Editing a helical minibinder against a Bacteroidales flavodoxin

The surface this binder covers on its target, a Bacteroidales flavodoxin, is made mostly of loops: two present tryptophans, and another runs through a pair of glycines flanked by serines.

Target: MASLMTIVSLSSCGSSSKEKVTSEETTPSKTIVCYFSATGTTAEAAERIAEKTGGVLYEIKPEVAYTDADLDWTDKESRSSLEMQDPEARTAIGGELPDLTQYEVVFIGYPNWWNTHPTIINTFIESTDLEGKTIVPFMTSGGSTIDNSVQKLHEQYPSLNIHDGILMNHVTDSELETLLTSLD

Starting binder: SEAVERVIEDLRPVQRHWGLSEAEFQELLRRLRAAAARRIGSTSGPFEWLDSDDAAEFVRDVVQEFLVKR

Backbone model:
């Protein structure tokens, strides 16, 4: 019954549907993979991490979705440009925030915007209970490293246990497994 | 890289919209070309995957970093 007819697309299905198996785990995961993705690239990176860790995926969705015009960084008046020029901007998150009580490791993923994290990430961190969790940033970028955003996160949230981040572009599965194993 | 050069050809709107002087714009282009060259020279693999979308994302990230720092 869960099948809208386009289920078929969700599916491949069947029997088929690879995704429905995960809901039957008897031991809950201690890892959650939280991410904001404007164009899908970061979502793909989050899925790789969830596959390797067994983590639960949570998408950080803006309350108001970004349009193509909002994402036009070449326009200094676009929504994303204005948000990133205002250090006090806090982009609102839509929907329910996750209950983090059971999780010990929280991945937080984002695209590189203006050599740092998008402001919706600040909203997420400030709206959830991350004290005592191991926080692992991950980022997608064609031209930048994650170092500056991790440095800013450390400066903004000095009481949180923020790990060195992972730049997901071009990382091999073997390199990723090594990085993930080192999080002990 | 030829893919990066094709994206560079379209950067004059960025100069206009962000108010770069001609001197600043030429420095941006020099930095972009230097960054592309370092990326190509760092491994045998990375720029084999640069298509027009990858080049645009690379250029965006470098230009945004330049604009933040100027």
């Amino acid at each position: 019954m869960a099948s809208l007819m386009t289920i078929v697309s969700l599916s491949s299905c069947g029997s088929s549907s690879k995704e429905k198996v995960t809901s039957e785990e008897t031991t809950p995961s201690k890892t959650i993979v939280c991410y904001f993705s404007a164009t899908g690239t970061t979502a793909e990176a989050a899925e790789r991490i969830a596959e390797k860790t067994g983590g639960v995926l949570y998408e950080i969705k803006p309350e108001v979705a970004y349009t193509d015009a909002d994402l036009d960084w070449t326009d200094k008046e676009s929504r994303s440009s204005l948000e990133m020029q205002d250090p006090e901007a806090r982009t609102a998150i839509g929907g329910e925030l996750p209950d983090l009580t059971q999780y010990e490791v929280v991945f937080i993923g984002y695209p590189n915007w203006w050599n740092t994290h998008p402001t919706i990430i600040n909203t997420f961190i400030e709206s959830t209970d991350l004290e005592g969790k191991t926080i692992v940033p991950f980022m997608t970028s064609g031209g930048s490293t994650i170092d500056n955003s991790v440095q800013k996160l450390h400066e903004q949230y000095p009481s949180l246990n923020i790990h060195d981040g992972i730049l997901m572009n071009h990382v091999t599965d073997s390199e990723l497994e090594t990085l993930l194993t080192s999080l002990d | 890289s030829e893919a990066v050069e094709r994206v560079i050809e379209d950067l004059r709107p960025v100069q206009r919209h962000w108010g770069l002087s001609e001197a600043e714009f030429q420095e941006l282009l020099r930095r972009l070309r230097a960054a592309a060259a370092r990326r190509i020279g760092s491994t045998s693999g990375p720029f084999e995957w640069l298509d027009s979308d990858d080049a645009a994302e690379f250029v965006r990230d470098v230009v945004q970093e330049f604009l933040v720092k100027r």

The binder's first helix lies along the target's Trp73 to Lys76, and its fourth spans the target's Trp73, Trp114 and Ser141 to Ser144. Every structure and effect here is computed, and none has been confirmed by experiment. Each trial edits the best binder so far, called the parent sequence.

1. R60Q+Q64F changes two residues of the fourth helix. Both lie against the target's Trp73, and Gln64 also meets Trp114 and hydrogen-bonds to its backbone. Carrying these edits, the binder is predicted to be far weaker than the parent sequence. No reliable pose emerges. Phenylalanine cannot make glutamine's side-chain hydrogen bond, but either edit could be responsible.

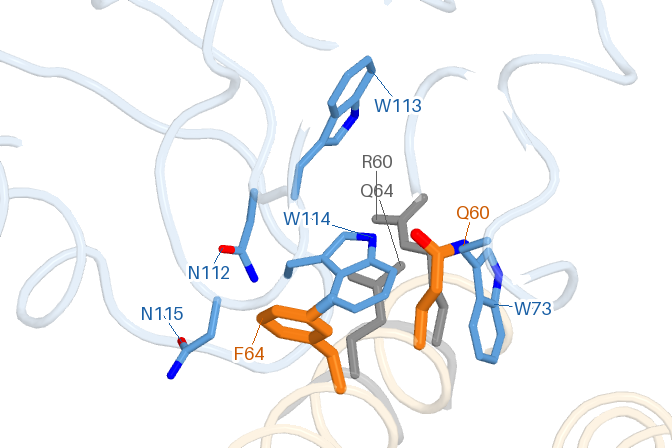
R60Q+Q64F near the target's Trp73 and Trp114, with old side chains in gray, new ones in orange and target residues in blue. Here and below, any dashes link polar atoms that lie close in one sampled model; the text follows the consensus of the predictions, so the two can differ.

2. D61P replaces an aspartate that hydrogen-bonds to the target's Asn112 and Ser141 and to the backbone of Gly142 and Gly143. With this edit, the binder is expected to bind much worse. It cannot be placed with confidence. Proline offers the loop no carboxylate and probably distorts the helix too.

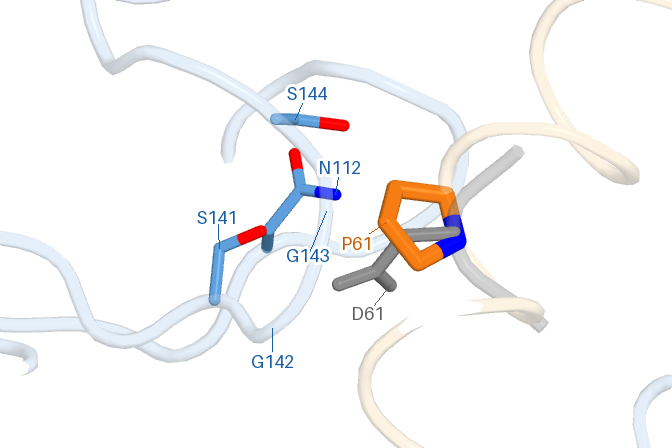
D61P, overlaid on the parent pose, beside the target's Asn112 and Ser141 to Ser144.

3. D61S puts a small polar residue into that same hydrogen-bond network. The predicted consequence is greatly weakened binding, again without a dependable pose. Serine is easier on a helix than proline, so the common loss is probably the carboxylate, whose charge suits backbone NH groups.

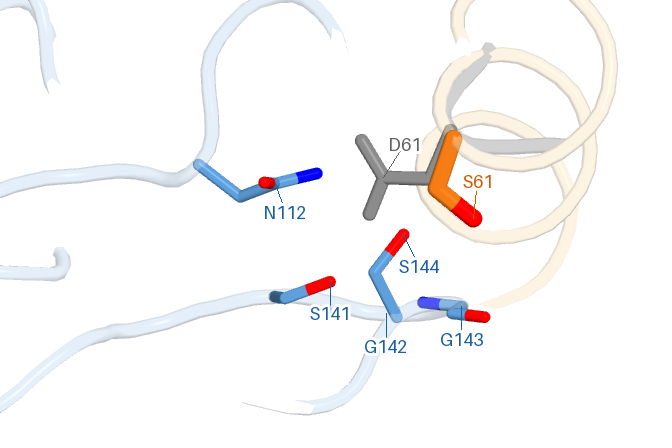
D61S, overlaid on the parent pose, with the target's Asn112 and Ser141 to Ser144.

4. R60Y exchanges the arginine resting on the target's Trp73 for an aromatic residue. The modelled complex is strongly destabilized. Tyrosine still reaches Trp73, but the binder's His17, Trp18 and Arg39 lose hydrogen bonds to the target's Thr74, Trp73 and His170, respectively. The rigid ring may shift how the whole binder sits.

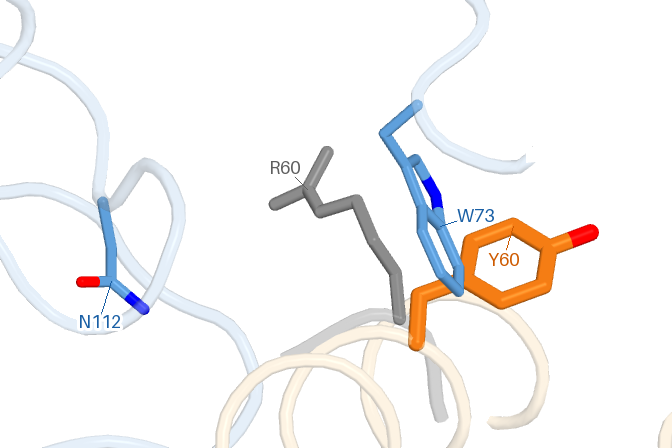
R60Y next to the target's Trp73 and Asn112.

5. E57L alters a fourth-helix glutamate that only grazes the target's Ser141 and Gly142. Carrying it, the binder is predicted to be stronger, and this becomes the parent sequence. Leucine just brushes Gly142, while the binder's Arg60 gains a hydrogen bond to the target's Asn112 backbone, and His17 and Arg39 lose theirs to the target's Thr74 and His170. Removing a charge near Asp61, or steadying the helix, may help seat the binder.

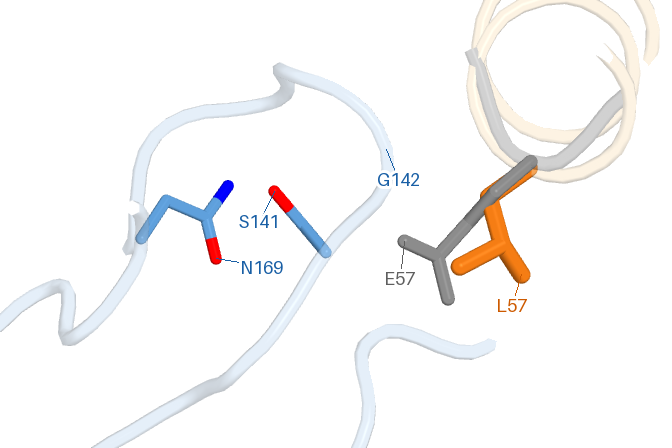
E57L near the target's Ser141, Gly142 and Asn169.

6. Q64E+V68I changes two residues lying on the target's Trp114, with Gln64 also touching Trp73 and bonding to the Trp114 backbone. The binder is expected to bind about equally well, and the parent sequence stays. Both replacements preserve those contacts, probably because their shapes resemble the originals, although the binder's Trp18, Arg60 and Glu65 each lose a hydrogen bond.

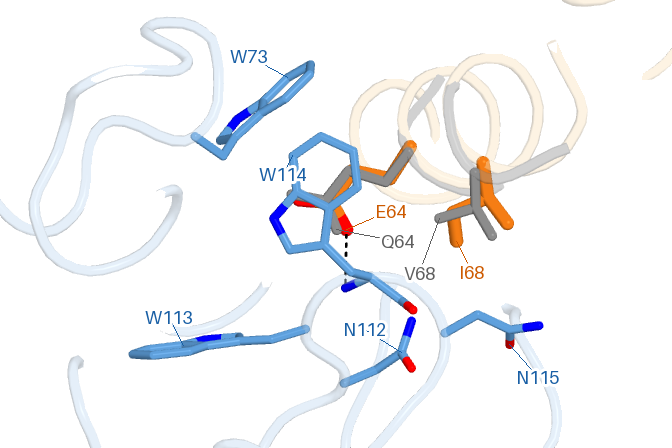
Q64E+V68I against the target's Trp73 and Trp114.

7. F47L trims a third-helix residue that has no consistent contact with the target. The computed consequence is essentially preserved binding, and the edit is not kept. Leucine also stays clear of the target, which likely explains the indifference.

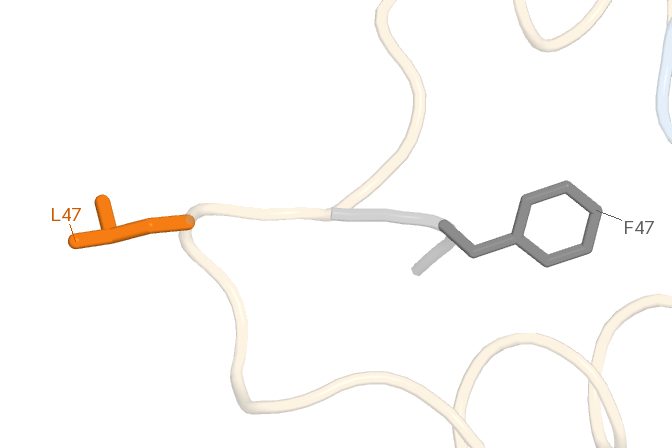
F47L, with the old binder overlaid on the new pose and no target residue near enough to draw.

8. D61N+Q64R alters two hydrogen-bonding residues. Asp61 now engages the target's Asn112 and Gly142 to Ser144, while Gln64 meets Trp73 and Trp114. When the pair is modelled, the complex is severely destabilized and has no trustworthy pose. Asparagine keeps aspartate's shape without its charge, which fits a need for the carboxylate, but the larger arginine could also be at fault.

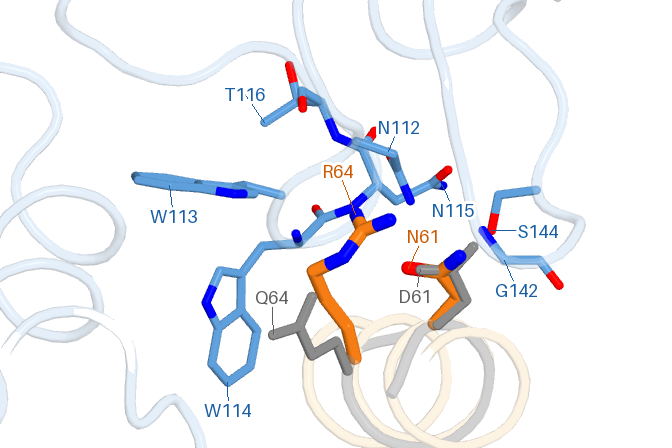
D61N+Q64R, overlaid on the parent pose, near the target's Asn112, Trp114, Gly142 and Ser144.

9. W18F+D51Q pairs a first-helix edit with one away from the interface. Trp18 hydrogen-bonds to the backbone of the target's Trp73 and Thr74 and touches Lys76, Ser81 and Trp114. Carrying both edits, the binder is predicted to be stronger, and it becomes the parent sequence. Phe18 gives up the hydrogen bonds and nestles against Thr74, Lys76 and Trp114, while Gln51 makes no lasting contact. The smaller ring may fit better, though neither edit is tested alone.

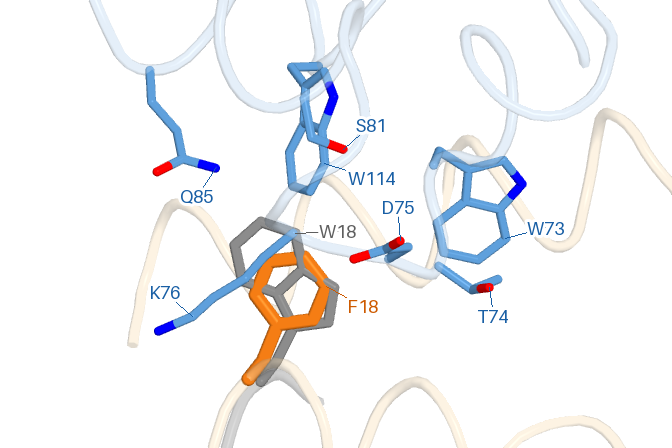
W18F among the target's Trp73, Thr74, Lys76 and Trp114.

10. V14N+E65T replaces a valine lying on the target's Trp73 and Thr74, and a glutamate that meets its Asn115 and hydrogen-bonds to Ser144. The binder is expected to bind much worse. Asn14 loses steady contact, Thr65 scarcely reaches the target, and the binder's His17 and Phe18 come away from the target's Asp75 and Trp114, respectively. Lost nonpolar packing and shorter reach are both plausible causes.

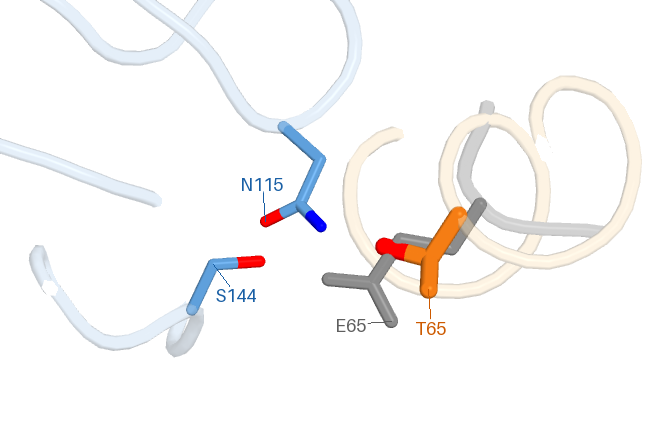
E65T near the target's Asn115 and Ser144.

11. H17S shortens a first-helix residue that leans on the target's Asp75 and Lys76. The predicted consequence is strengthened binding, and the edit joins the parent sequence. Serine hydrogen-bonds to the Lys76 backbone, so a small hydroxyl probably suits this close approach better than an imidazole does.

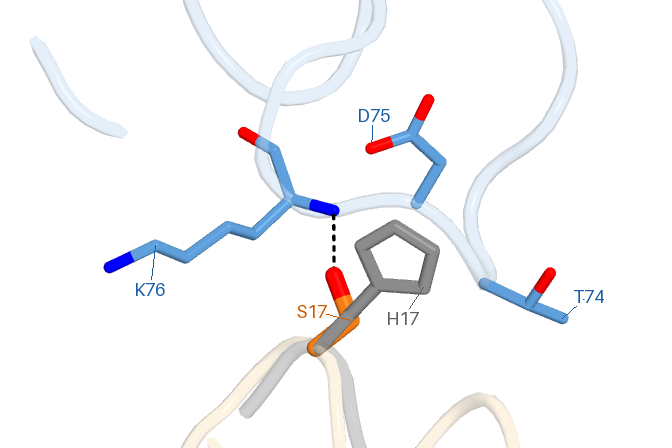
H17S alongside the target's Thr74, Asp75 and Lys76.

12. F18H+F58Y changes two of the binder's rings. Phe18 contacts the target's Thr74, Asp75, Lys76 and Trp114, whereas Phe58 only skims Gly142. The modelled complex is strongly destabilized. His18 retains just Lys76 and Trp114, although Tyr58 settles onto Gly142 and the binder's Glu65 regains its bond to the target's Ser144. A smaller, polar ring may fill the site at 18 poorly, but the two effects cannot be separated.

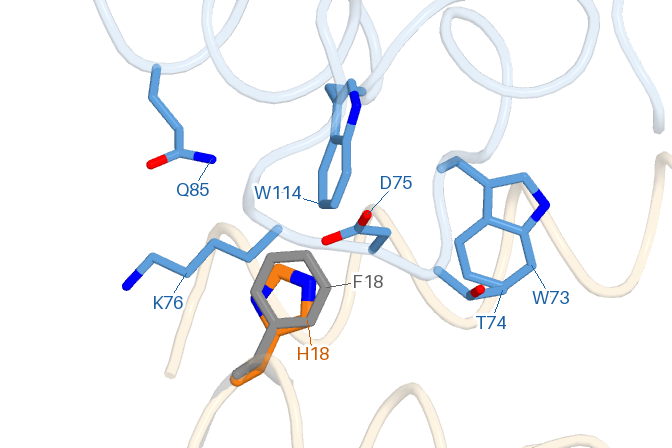
F18H among the target's Thr74, Asp75, Lys76 and Trp114.

13. L57E restores the starting glutamate where leucine brushes the target's Gly142. Carrying it, the binder is predicted to be far weaker. Glu57 grazes the target's Thr41, the binder's Asp61 rearranges its loop contacts, and Arg60 loses the bond to the target's Asn112. That bond arrived with leucine and leaves with it, suggesting that position 57 acts through its neighbors.

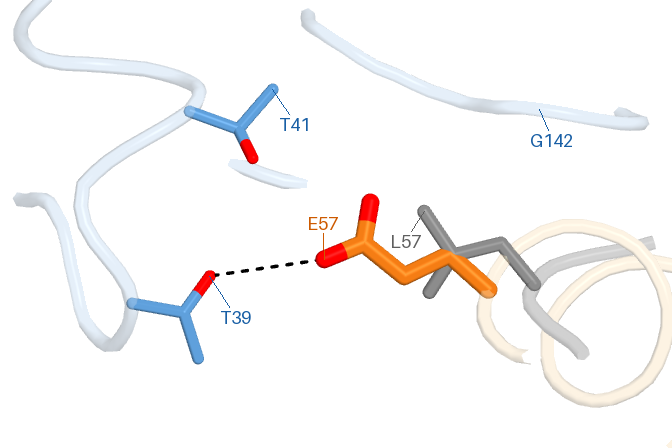
L57E near the target's Thr39, Thr41 and Gly142.

14. F58V removes the ring that skims the target's Gly142. The binder is expected to bind worse. Valine touches Gly142 just as lightly, but the binder's Val14 and Phe18 lose contact with the target's Trp73 and Asp75, respectively. Phe58 may therefore support the binder's own packing.

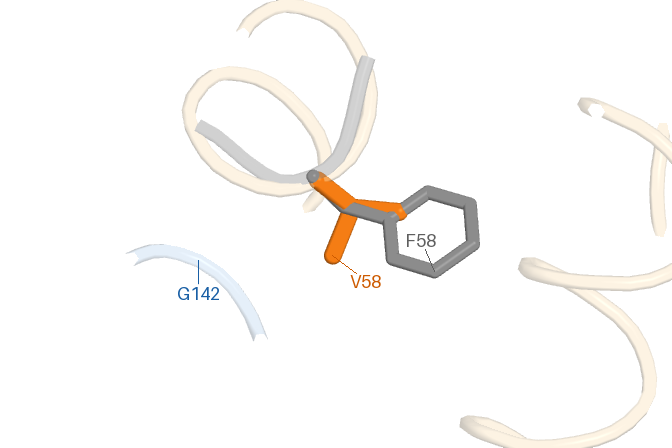
F58V beside the target's Gly142.

15. L57R+V68T makes two nonpolar residues polar, one at the edge of the target's Gly142 and the other on its Trp114. The computed consequence is greatly weakened binding, with no credible pose. Position 57 may disfavor charge of either sign, though a hydroxyl against the Trp114 ring could also be costly.

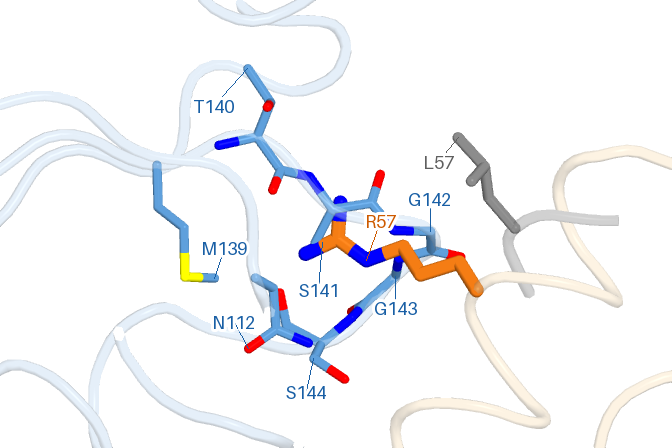
L57R, overlaid on the parent pose, near the target's Asn112 and Met139 to Ser144.

16. F58S puts a small hydroxyl in place of the ring bordering the target's Gly142. The modelled complex is destabilized. Ser58 and the binder's Ser17 gain hydrogen bonds to the backbone of the target's Gly142 and Thr74, respectively, yet Phe18 again leaves the target's Asp75. As with valine, lost bulk is the likely cost.

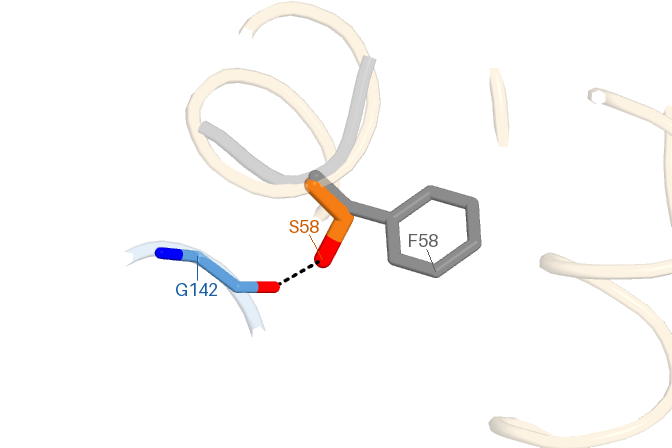
F58S next to the target's Gly142.

17. R60Y returns in the current background, where Arg60 both rests on the target's Trp73 and bonds to the Asn112 backbone. Carrying it, the binder is predicted to be far weaker. Tyrosine keeps the Trp73 contact but lacks the hydrogen bond. Since it also fared badly before that bond existed, arginine's flexibility or charge probably matters as well.

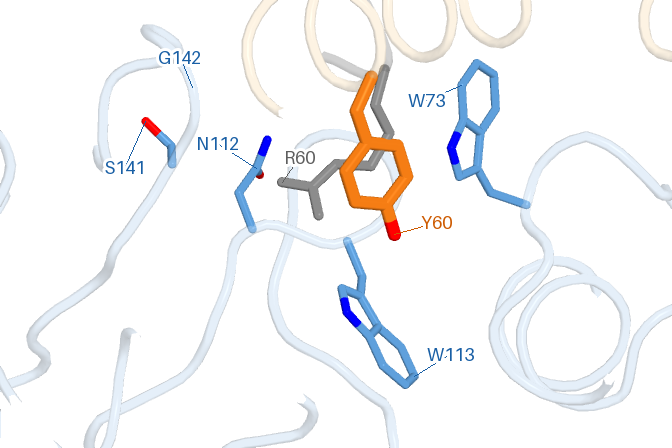
R60Y near the target's Trp73, Asn112 and Trp113.

18. V14I+E65I enlarges the valine on the target's Trp73 and Thr74 and replaces a glutamate now only skirting Asn115 and Ser144. The binder is expected to bind much worse. Ile14 keeps valine's partners and Ile65 lies on Asn115, while the binder's Ser17 gains a bond to the target's Thr74 and Phe18 leaves its Asp75. These contacts do not explain so large a drop.

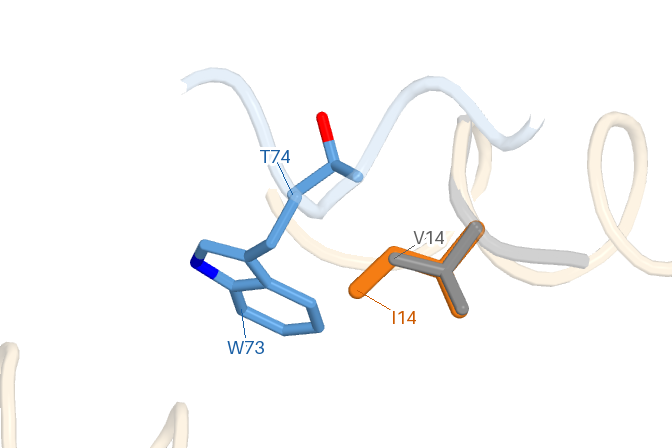
V14I against the target's Trp73 and Thr74.

The best design carries H17S+W18F+D51Q+E57L. It has a confidently modelled interface and is predicted to bind far better than the starting binder.

Final binder: SEAVERVIEDLRPVQRSFGLSEAEFQELLRRLRAAAARRIGSTSGPFEWLQSDDAALFVRDVVQEFLVKR

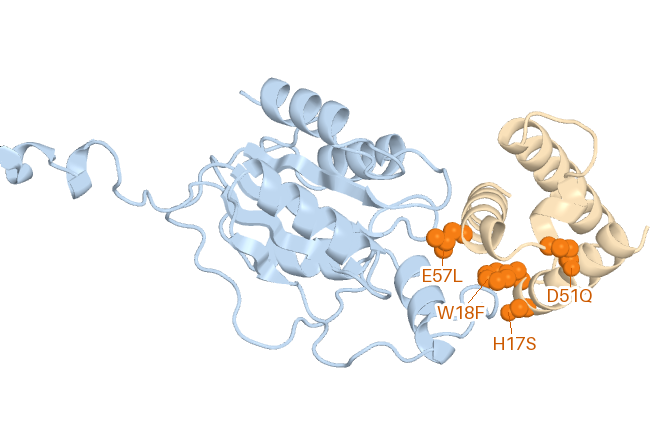
The final complex, with the target in pale blue, the binder in pale orange and side chains that differ from the start as orange spheres.

For this target, the predictions favor an aspartate at binder position 61, bonded to the target's Asn112 and its Gly142 to Ser144 loop, with the binder's Arg39 also reaching Gly142. They favor covering the target's Trp73 with Val14, Arg60, Val63 and Gln64, and its Trp114 with Phe18, Gln64, Leu67 and Val68. Glutamate at 64 and isoleucine at 68 are tolerated together. Along the target's Thr74 to Lys76, the preference is for a small serine at 17 and, on evidence from paired edits, phenylalanine at 18. Leu57 and Phe58 are favored despite making little direct contact.

The predictions argue against replacing Asp61, and against tyrosine at 60, glutamate at 57 or small residues at 58. Changing Val14 and Glu65 together also fares badly, as do pairs containing phenylalanine or arginine at 64, histidine at 18, or arginine at 57 with threonine at 68, though the individual culprits remain uncertain.